Engineer: The target is a STAS/SEC14 domain-containing protein from Aliiglaciecola.

Target sequence: MSYRITVKDNLLHLQYIGYVNGLQVMQVINDPGFLPNLKKVDRAIFDFSNTDEVDLSFEEVKSFGTLGMVESNFIDSLHIIIILSSEAGRARAQHYVDATGTGKWKFDLVLTMQEAMQCFEK

Starting minibinder sequence: EEEEEEEEEEEEEEEEEIIELILMIAIKVLRIVILVKMLKRLKKKPKKVPPDDEESPERDEEIRKLIDLLFKVFRAIKELIIAIKKIQ

Predicted starting complex, target first:
Amino acid sequence: MSYRITVKDNLLHLQYIGYVNGLQVMQVINDPGFLPNLKKVDRAIFDFSNTDEVDLSFEEVKSFGTLGMVESNFIDSLHIIIILSSEAGRARAQHYVDATGTGKWKFDLVLTMQEAMQCFEK
Amino acid sequence: EEEEEEEEEEEEEEEEEIIELILMIAIKVLRIVILVKMLKRLKKKPKKVPPDDEESPERDEEIRKLIDLLFKVFRAIKELIIAIKKIQ
């Protein structure tokens, strides 16, 4: 149950590790290394590829998306790539994207880091 | 007249600053709502599962961490309110 935030080359990489539930997500949101650094970059990766289980309900994901919608008023345009733990998680991730809803942030859902980097090349 | 315009511009800047701080408070209130929902969910869950010493300590630790986050968010709100009072 952990996560890692790194910032390099105008990119914030948020990596979840092992078991993920709403606690890790709220810890990230309240981490002083997350939102302040997200304001300083144009690109972000929310990386679930190294997780054993993602225990997030659609209700929780909607709540996190609503937070994203409000936070986008303080953060310039972002390109956010979500690396899924598996294809099964696509619907949940899309629900987050839909709840964020603003059009100020661009989202792509991928399965690998290689795909994520290819999205930034476009 | 020139002094009145300068006072009006300064007052408008203070109002914009206060509005921004109020919006920051609203975001923190939303975080509190989410944390409270998560705490309520954890409270319901363990009484239906057979007790396990390892599960009990992990659940108690999650509750502690959520309460710690709540405390941090409330403290952040207090600091924002103080900042608003300083402008006024």

Analyst: All structures and binding effects here are computed predictions, not laboratory measurements.

Engineer: The first trial is K47A, in the binder's loop. Any predicted binding penalty?

Analyst: None, and no bonus either. Neither lysine nor alanine keeps a steady contact with the target, so shortening the side chain probably changes little at the interface. The starting design remains the reference, the best so far against which each edit is compared.

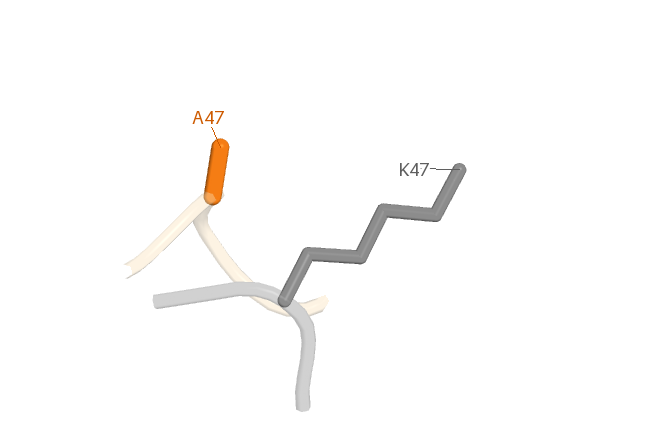
K47A, with the old binder laid onto the new pose and no target residue close enough to draw; close-ups show the old side chain in gray, the new in orange and target residues in blue. Each close-up shows one of several predicted models, with close polar atoms joined by dashes; the text goes by what most predictions agree on, which may be fewer bonds.

Engineer: Where do the predictions place M24V, in the binder's first helix, relative to the reference?

Analyst: On par. Methionine rests against the target's F74, while the shorter valine has no lasting contact. That hydrophobic touch seems dispensable, but the reference keeps M24.

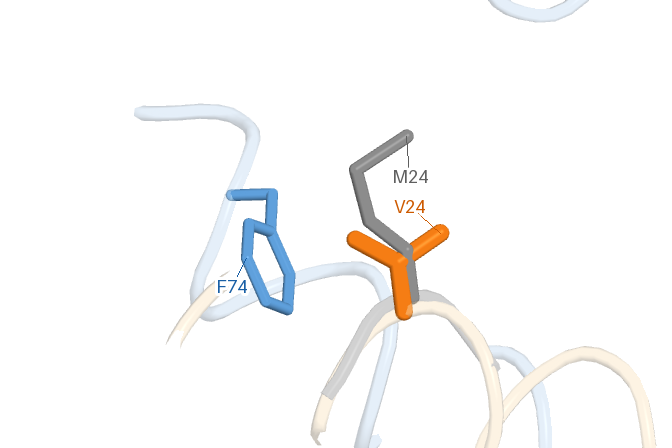
M24V with the target's F74.

Engineer: How does R31E, in the same helix, compare with the reference in predicted affinity?

Analyst: It outperforms it by a wide margin and becomes the new reference. Arginine lies against the target's M26, I29 and L67, hydrogen-bonds to N30 and forms a salt bridge with E71. Glutamate keeps all of that except the salt bridge.

Elsewhere, the binder's K28 gains a hydrogen bond to the target's N30, its K37 pairs with the target's E59, and its M24 reaches the target's L35. The shorter side chain may let the helix settle better, outweighing the lost charge pair.

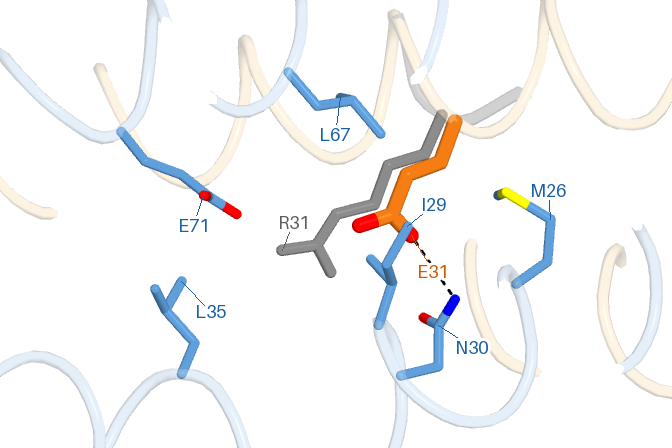
R31E with the target's M26, I29, N30, L35, L67 and E71.

Engineer: Is M38Y, further along that helix, predicted to bind more strongly?

Analyst: No, it appears to bind far more weakly, so M38 stays. Methionine nestles against the target's G22, M26 and F64. Tyrosine leaves them for the target's N21 and L23, hydrogen-bonding to N21, while the binder's E62 picks up contact with L23. A rigid ring probably cannot fit where the flexible methionine does, and the hydrogen bond seems poor compensation.

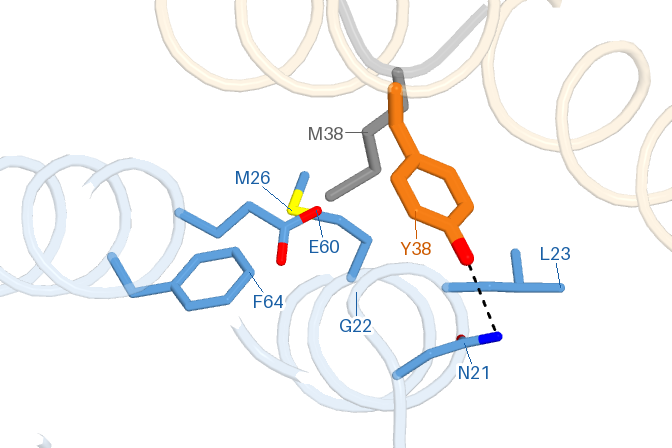
M38Y with the target's N21, G22, L23, M26, E60 and F64.

Engineer: Any computed penalty from R41H, also in the first helix?

Analyst: None, and no gain. Arginine forms a salt bridge with the target's E60, whereas histidine, shorter and mostly uncharged, has no steady partner. The bridge may be worth little because water competes for both charges. The reference is unchanged.

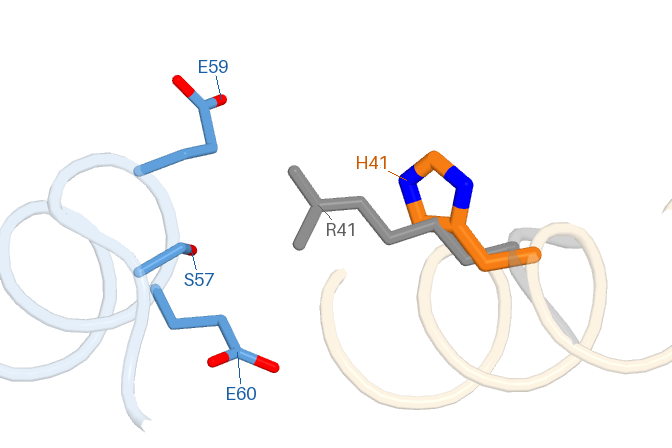
R41H with the target's S57, E59 and E60.

Engineer: Where does M38K land relative to the reference?

Analyst: Below it in the predictions, so it is dropped. Lysine retains methionine's contact with the target's G22 and adds L23 and a salt bridge to E60, but loses M26 and F64. The binder's R41 gives up its own bridge to E60, and its E62 again meets the target's L23. Both replacements at 38 abandon M26 and F64, which suggests that covering this hydrophobic patch matters more than adding a polar bond.

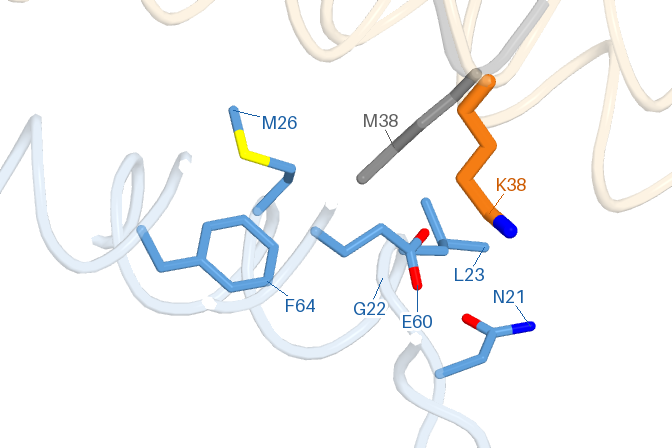
M38K with the target's N21, G22, L23, M26, E60 and F64.

Engineer: I would like to know how K65L, in the binder's second helix, compares in expected affinity.

Analyst: It matches the reference closely and is not kept. Both residues lean on the target's L23. Lysine's hydrocarbon stem probably already supplies the nonpolar contact that leucine offers.

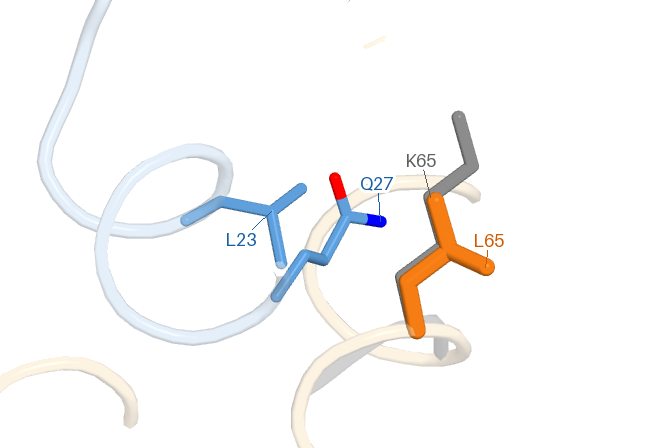
K65L with the target's L23 and Q27.

Engineer: Back in the first helix, is L30Y predicted to bind more strongly?

Analyst: No, it appears comparable. Leucine touches the target's L67, and tyrosine spreads over S63 and T66 as well. There seems to be room for a ring along this target helix, but the broader contact brings no clear benefit. The binder keeps L30.

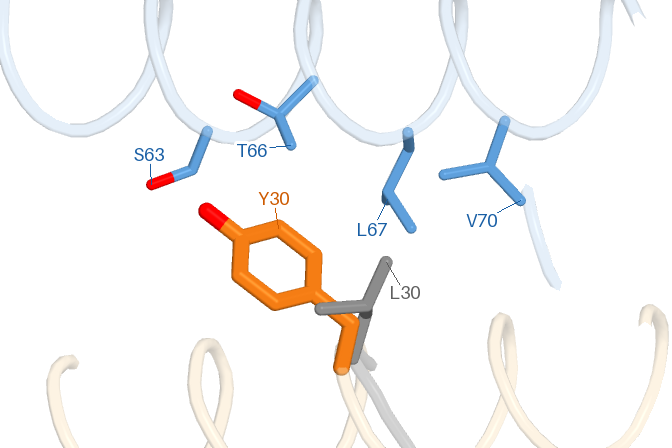
L30Y with the target's S63, T66, L67 and V70.

Engineer: Does R41Q carry a predicted penalty?

Analyst: No, nor a bonus. Neutral glutamine gives up the salt bridge with the target's E60 and only grazes E59 and E60. As with histidine, the bridge appears optional. R41 stays.

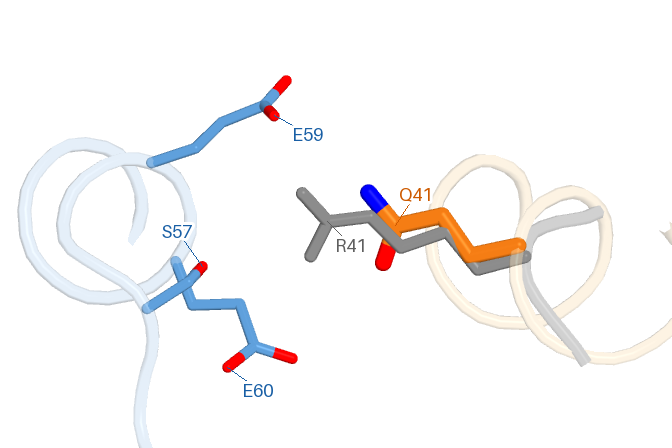
R41Q with the target's S57, E59 and E60.

Engineer: Where is E31Y predicted to land?

Analyst: Below the reference, so glutamate stays. Tyrosine still meets the target's M26, I29 and L67, but trades the hydrogen bond to N30 for one to the backbone of I29. The binder's K28 also loses its bond to the target's N30, and its K37 loses the bridge to E59. Arginine and tyrosine are both larger than glutamate and both fare worse, so bulk here may disturb the neighbouring contacts.

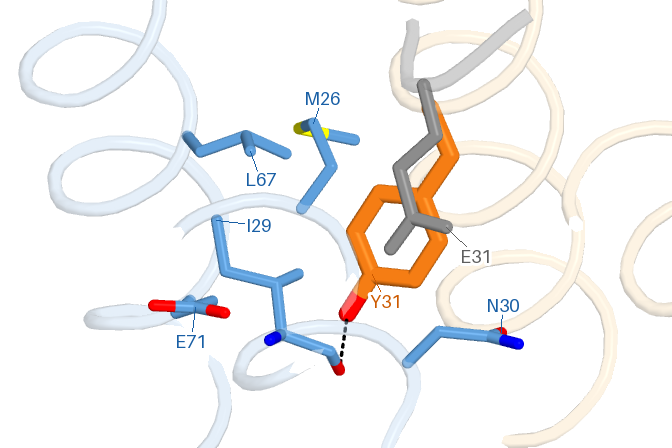
E31Y with the target's M26, I29, N30, L67 and E71.

Engineer: How does the binder's L23F, earlier in the first helix, compare in modelled affinity?

Analyst: It is about level with the reference and is not carried forward. Leucine sits against the target's F74, and phenylalanine reaches N73 too. Meanwhile, the binder's M24 loses the target's L35, and its K37 loses the target's E59. These changes may offset one another, or each may count for little.

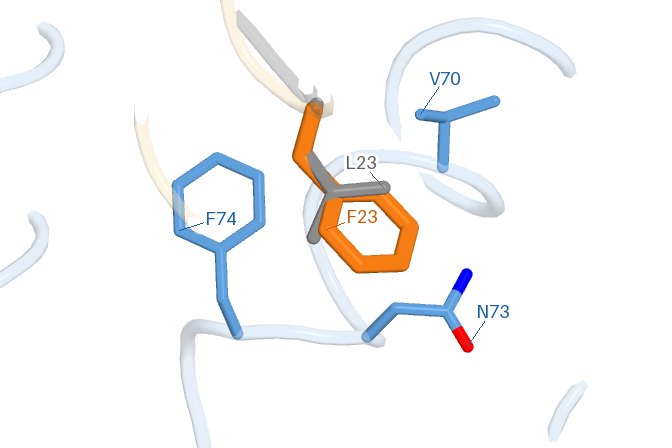
The binder's L23F with the target's V70, N73 and F74.

Engineer: Is L66E, in the second helix, predicted to bind more strongly?

Analyst: No, it appears to bind more weakly, and L66 stays. Glutamate still touches the target's L23, as leucine does, but puts a charge against a hydrophobic side chain. The binder's M38 also loses the target's F64. The leucine may therefore both cover L23 and help hold the neighbouring binder helix in position.

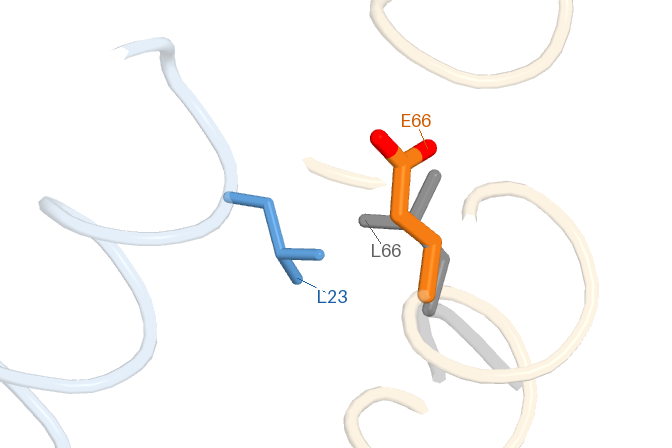
L66E with the target's L23.

Engineer: Any predicted penalty from I27A, in the first helix?

Analyst: None; it's a bonus, and this variant becomes the reference, with E31 retained. Isoleucine contacts the target's V70, E71 and F74, while alanine touches only F74. The binder's M24 loses the target's L35, its K37 loses the bridge to E59, and its E31 now sits near the like-charged E71 of the target.

Those contacts don't explain the gain. Possibly the branched isoleucine crowds the interface, or alanine, which favors helices, steadies the binder.

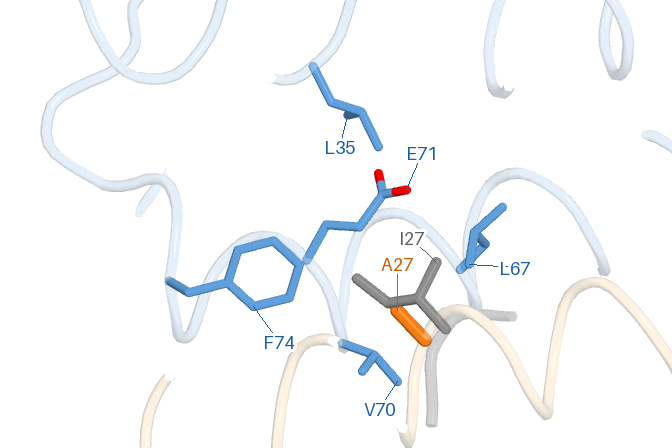
I27A with the target's L35, L67, V70, E71 and F74.

Engineer: Where does the binder's L35F, in the same helix, land relative to that reference?

Analyst: Its predicted binding is weaker, so leucine stays. Both side chains lie against the target's M26, and the contacts alone offer no reason. The larger, flat ring may fit less comfortably, since the binder's E31, I34 and M38 also gather around that methionine.

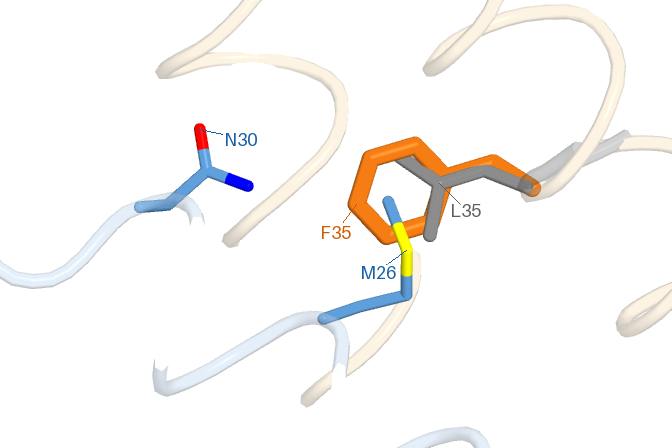
The binder's L35F with the target's M26 and N30.

Engineer: And how does K65R compare in computed affinity?

Analyst: It closely matches the reference, which keeps K65. Arginine preserves both the positive charge and the contact with the target's L23. Lysine, leucine and arginine all serve similarly, suggesting that some hydrocarbon beside L23 is enough at this position.

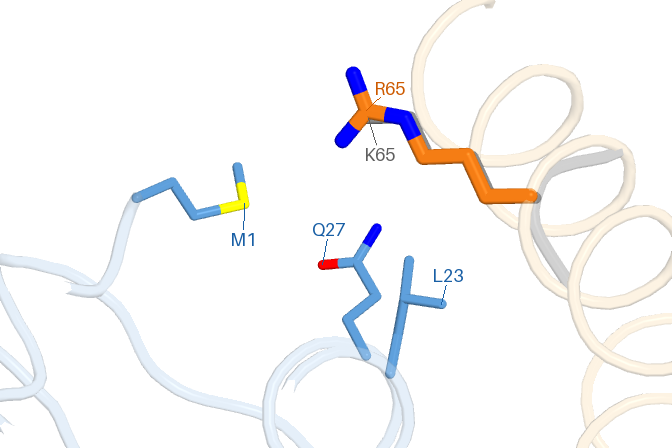
K65R with the target's M1, L23 and Q27.

Engineer: Is E58T, in the second helix, predicted to bind more strongly?

Analyst: No, it appears comparable and is not adopted. Neither glutamate nor threonine holds a steady contact with the target, so removing this charge probably leaves the interface much as it is.

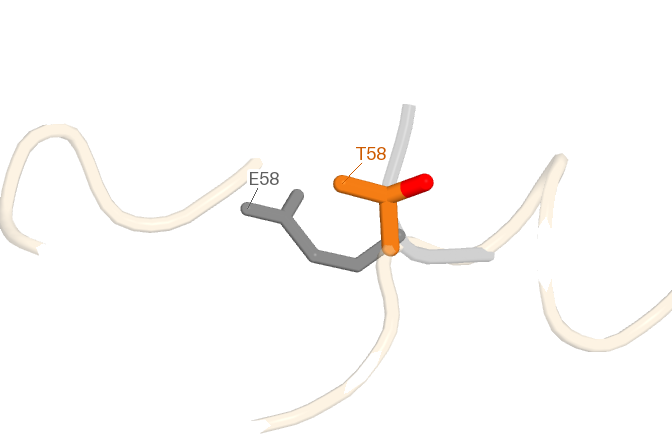
E58T, with no target residue close enough to draw.

Engineer: Which design is best overall?

Analyst: The one carrying R31E and I27A. It is predicted to bind far better than the starting design, and its interface is modelled with confidence.

Final sequence: EEEEEEEEEEEEEEEEEIIELILMIAAKVLEIVILVKMLKRLKKKPKKVPPDDEESPERDEEIRKLIDLLFKVFRAIKELIIAIKKIQ

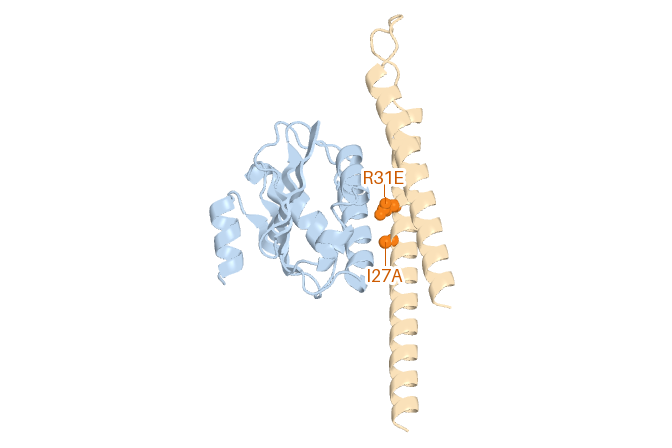
The final complex, with the target in pale blue, the binder in pale orange and the side chains changed from the start as orange spheres.

Engineer: What does this target want from a binder?

Analyst: The predictions favor well-fitted nonpolar side chains on its helical face. On the binder, that means flexible methionine at 38 against the target's G22, M26 and F64, leucine at 35 against M26, and leucine at 66 against L23. The binder's I34 and L69 also meet the target's M26, though neither is tested.

At binder position 31, they favor glutamate, which lies against the target's M26, I29 and L67 and hydrogen-bonds to N30. At 27, they favor a small alanine beside the target's F74. Binder positions 23, 24, 30, 41 and 65 tolerate the replacements tried, as do 47 and 58, which lack steady target contact.

They argue against the aromatic rings tried at 31, 35 and 38, arginine at 31, lysine at 38 and glutamate at 66. Extra contacts and salt bridges are no guarantee of stronger predicted binding, and fit around the target's M26 seems to matter more.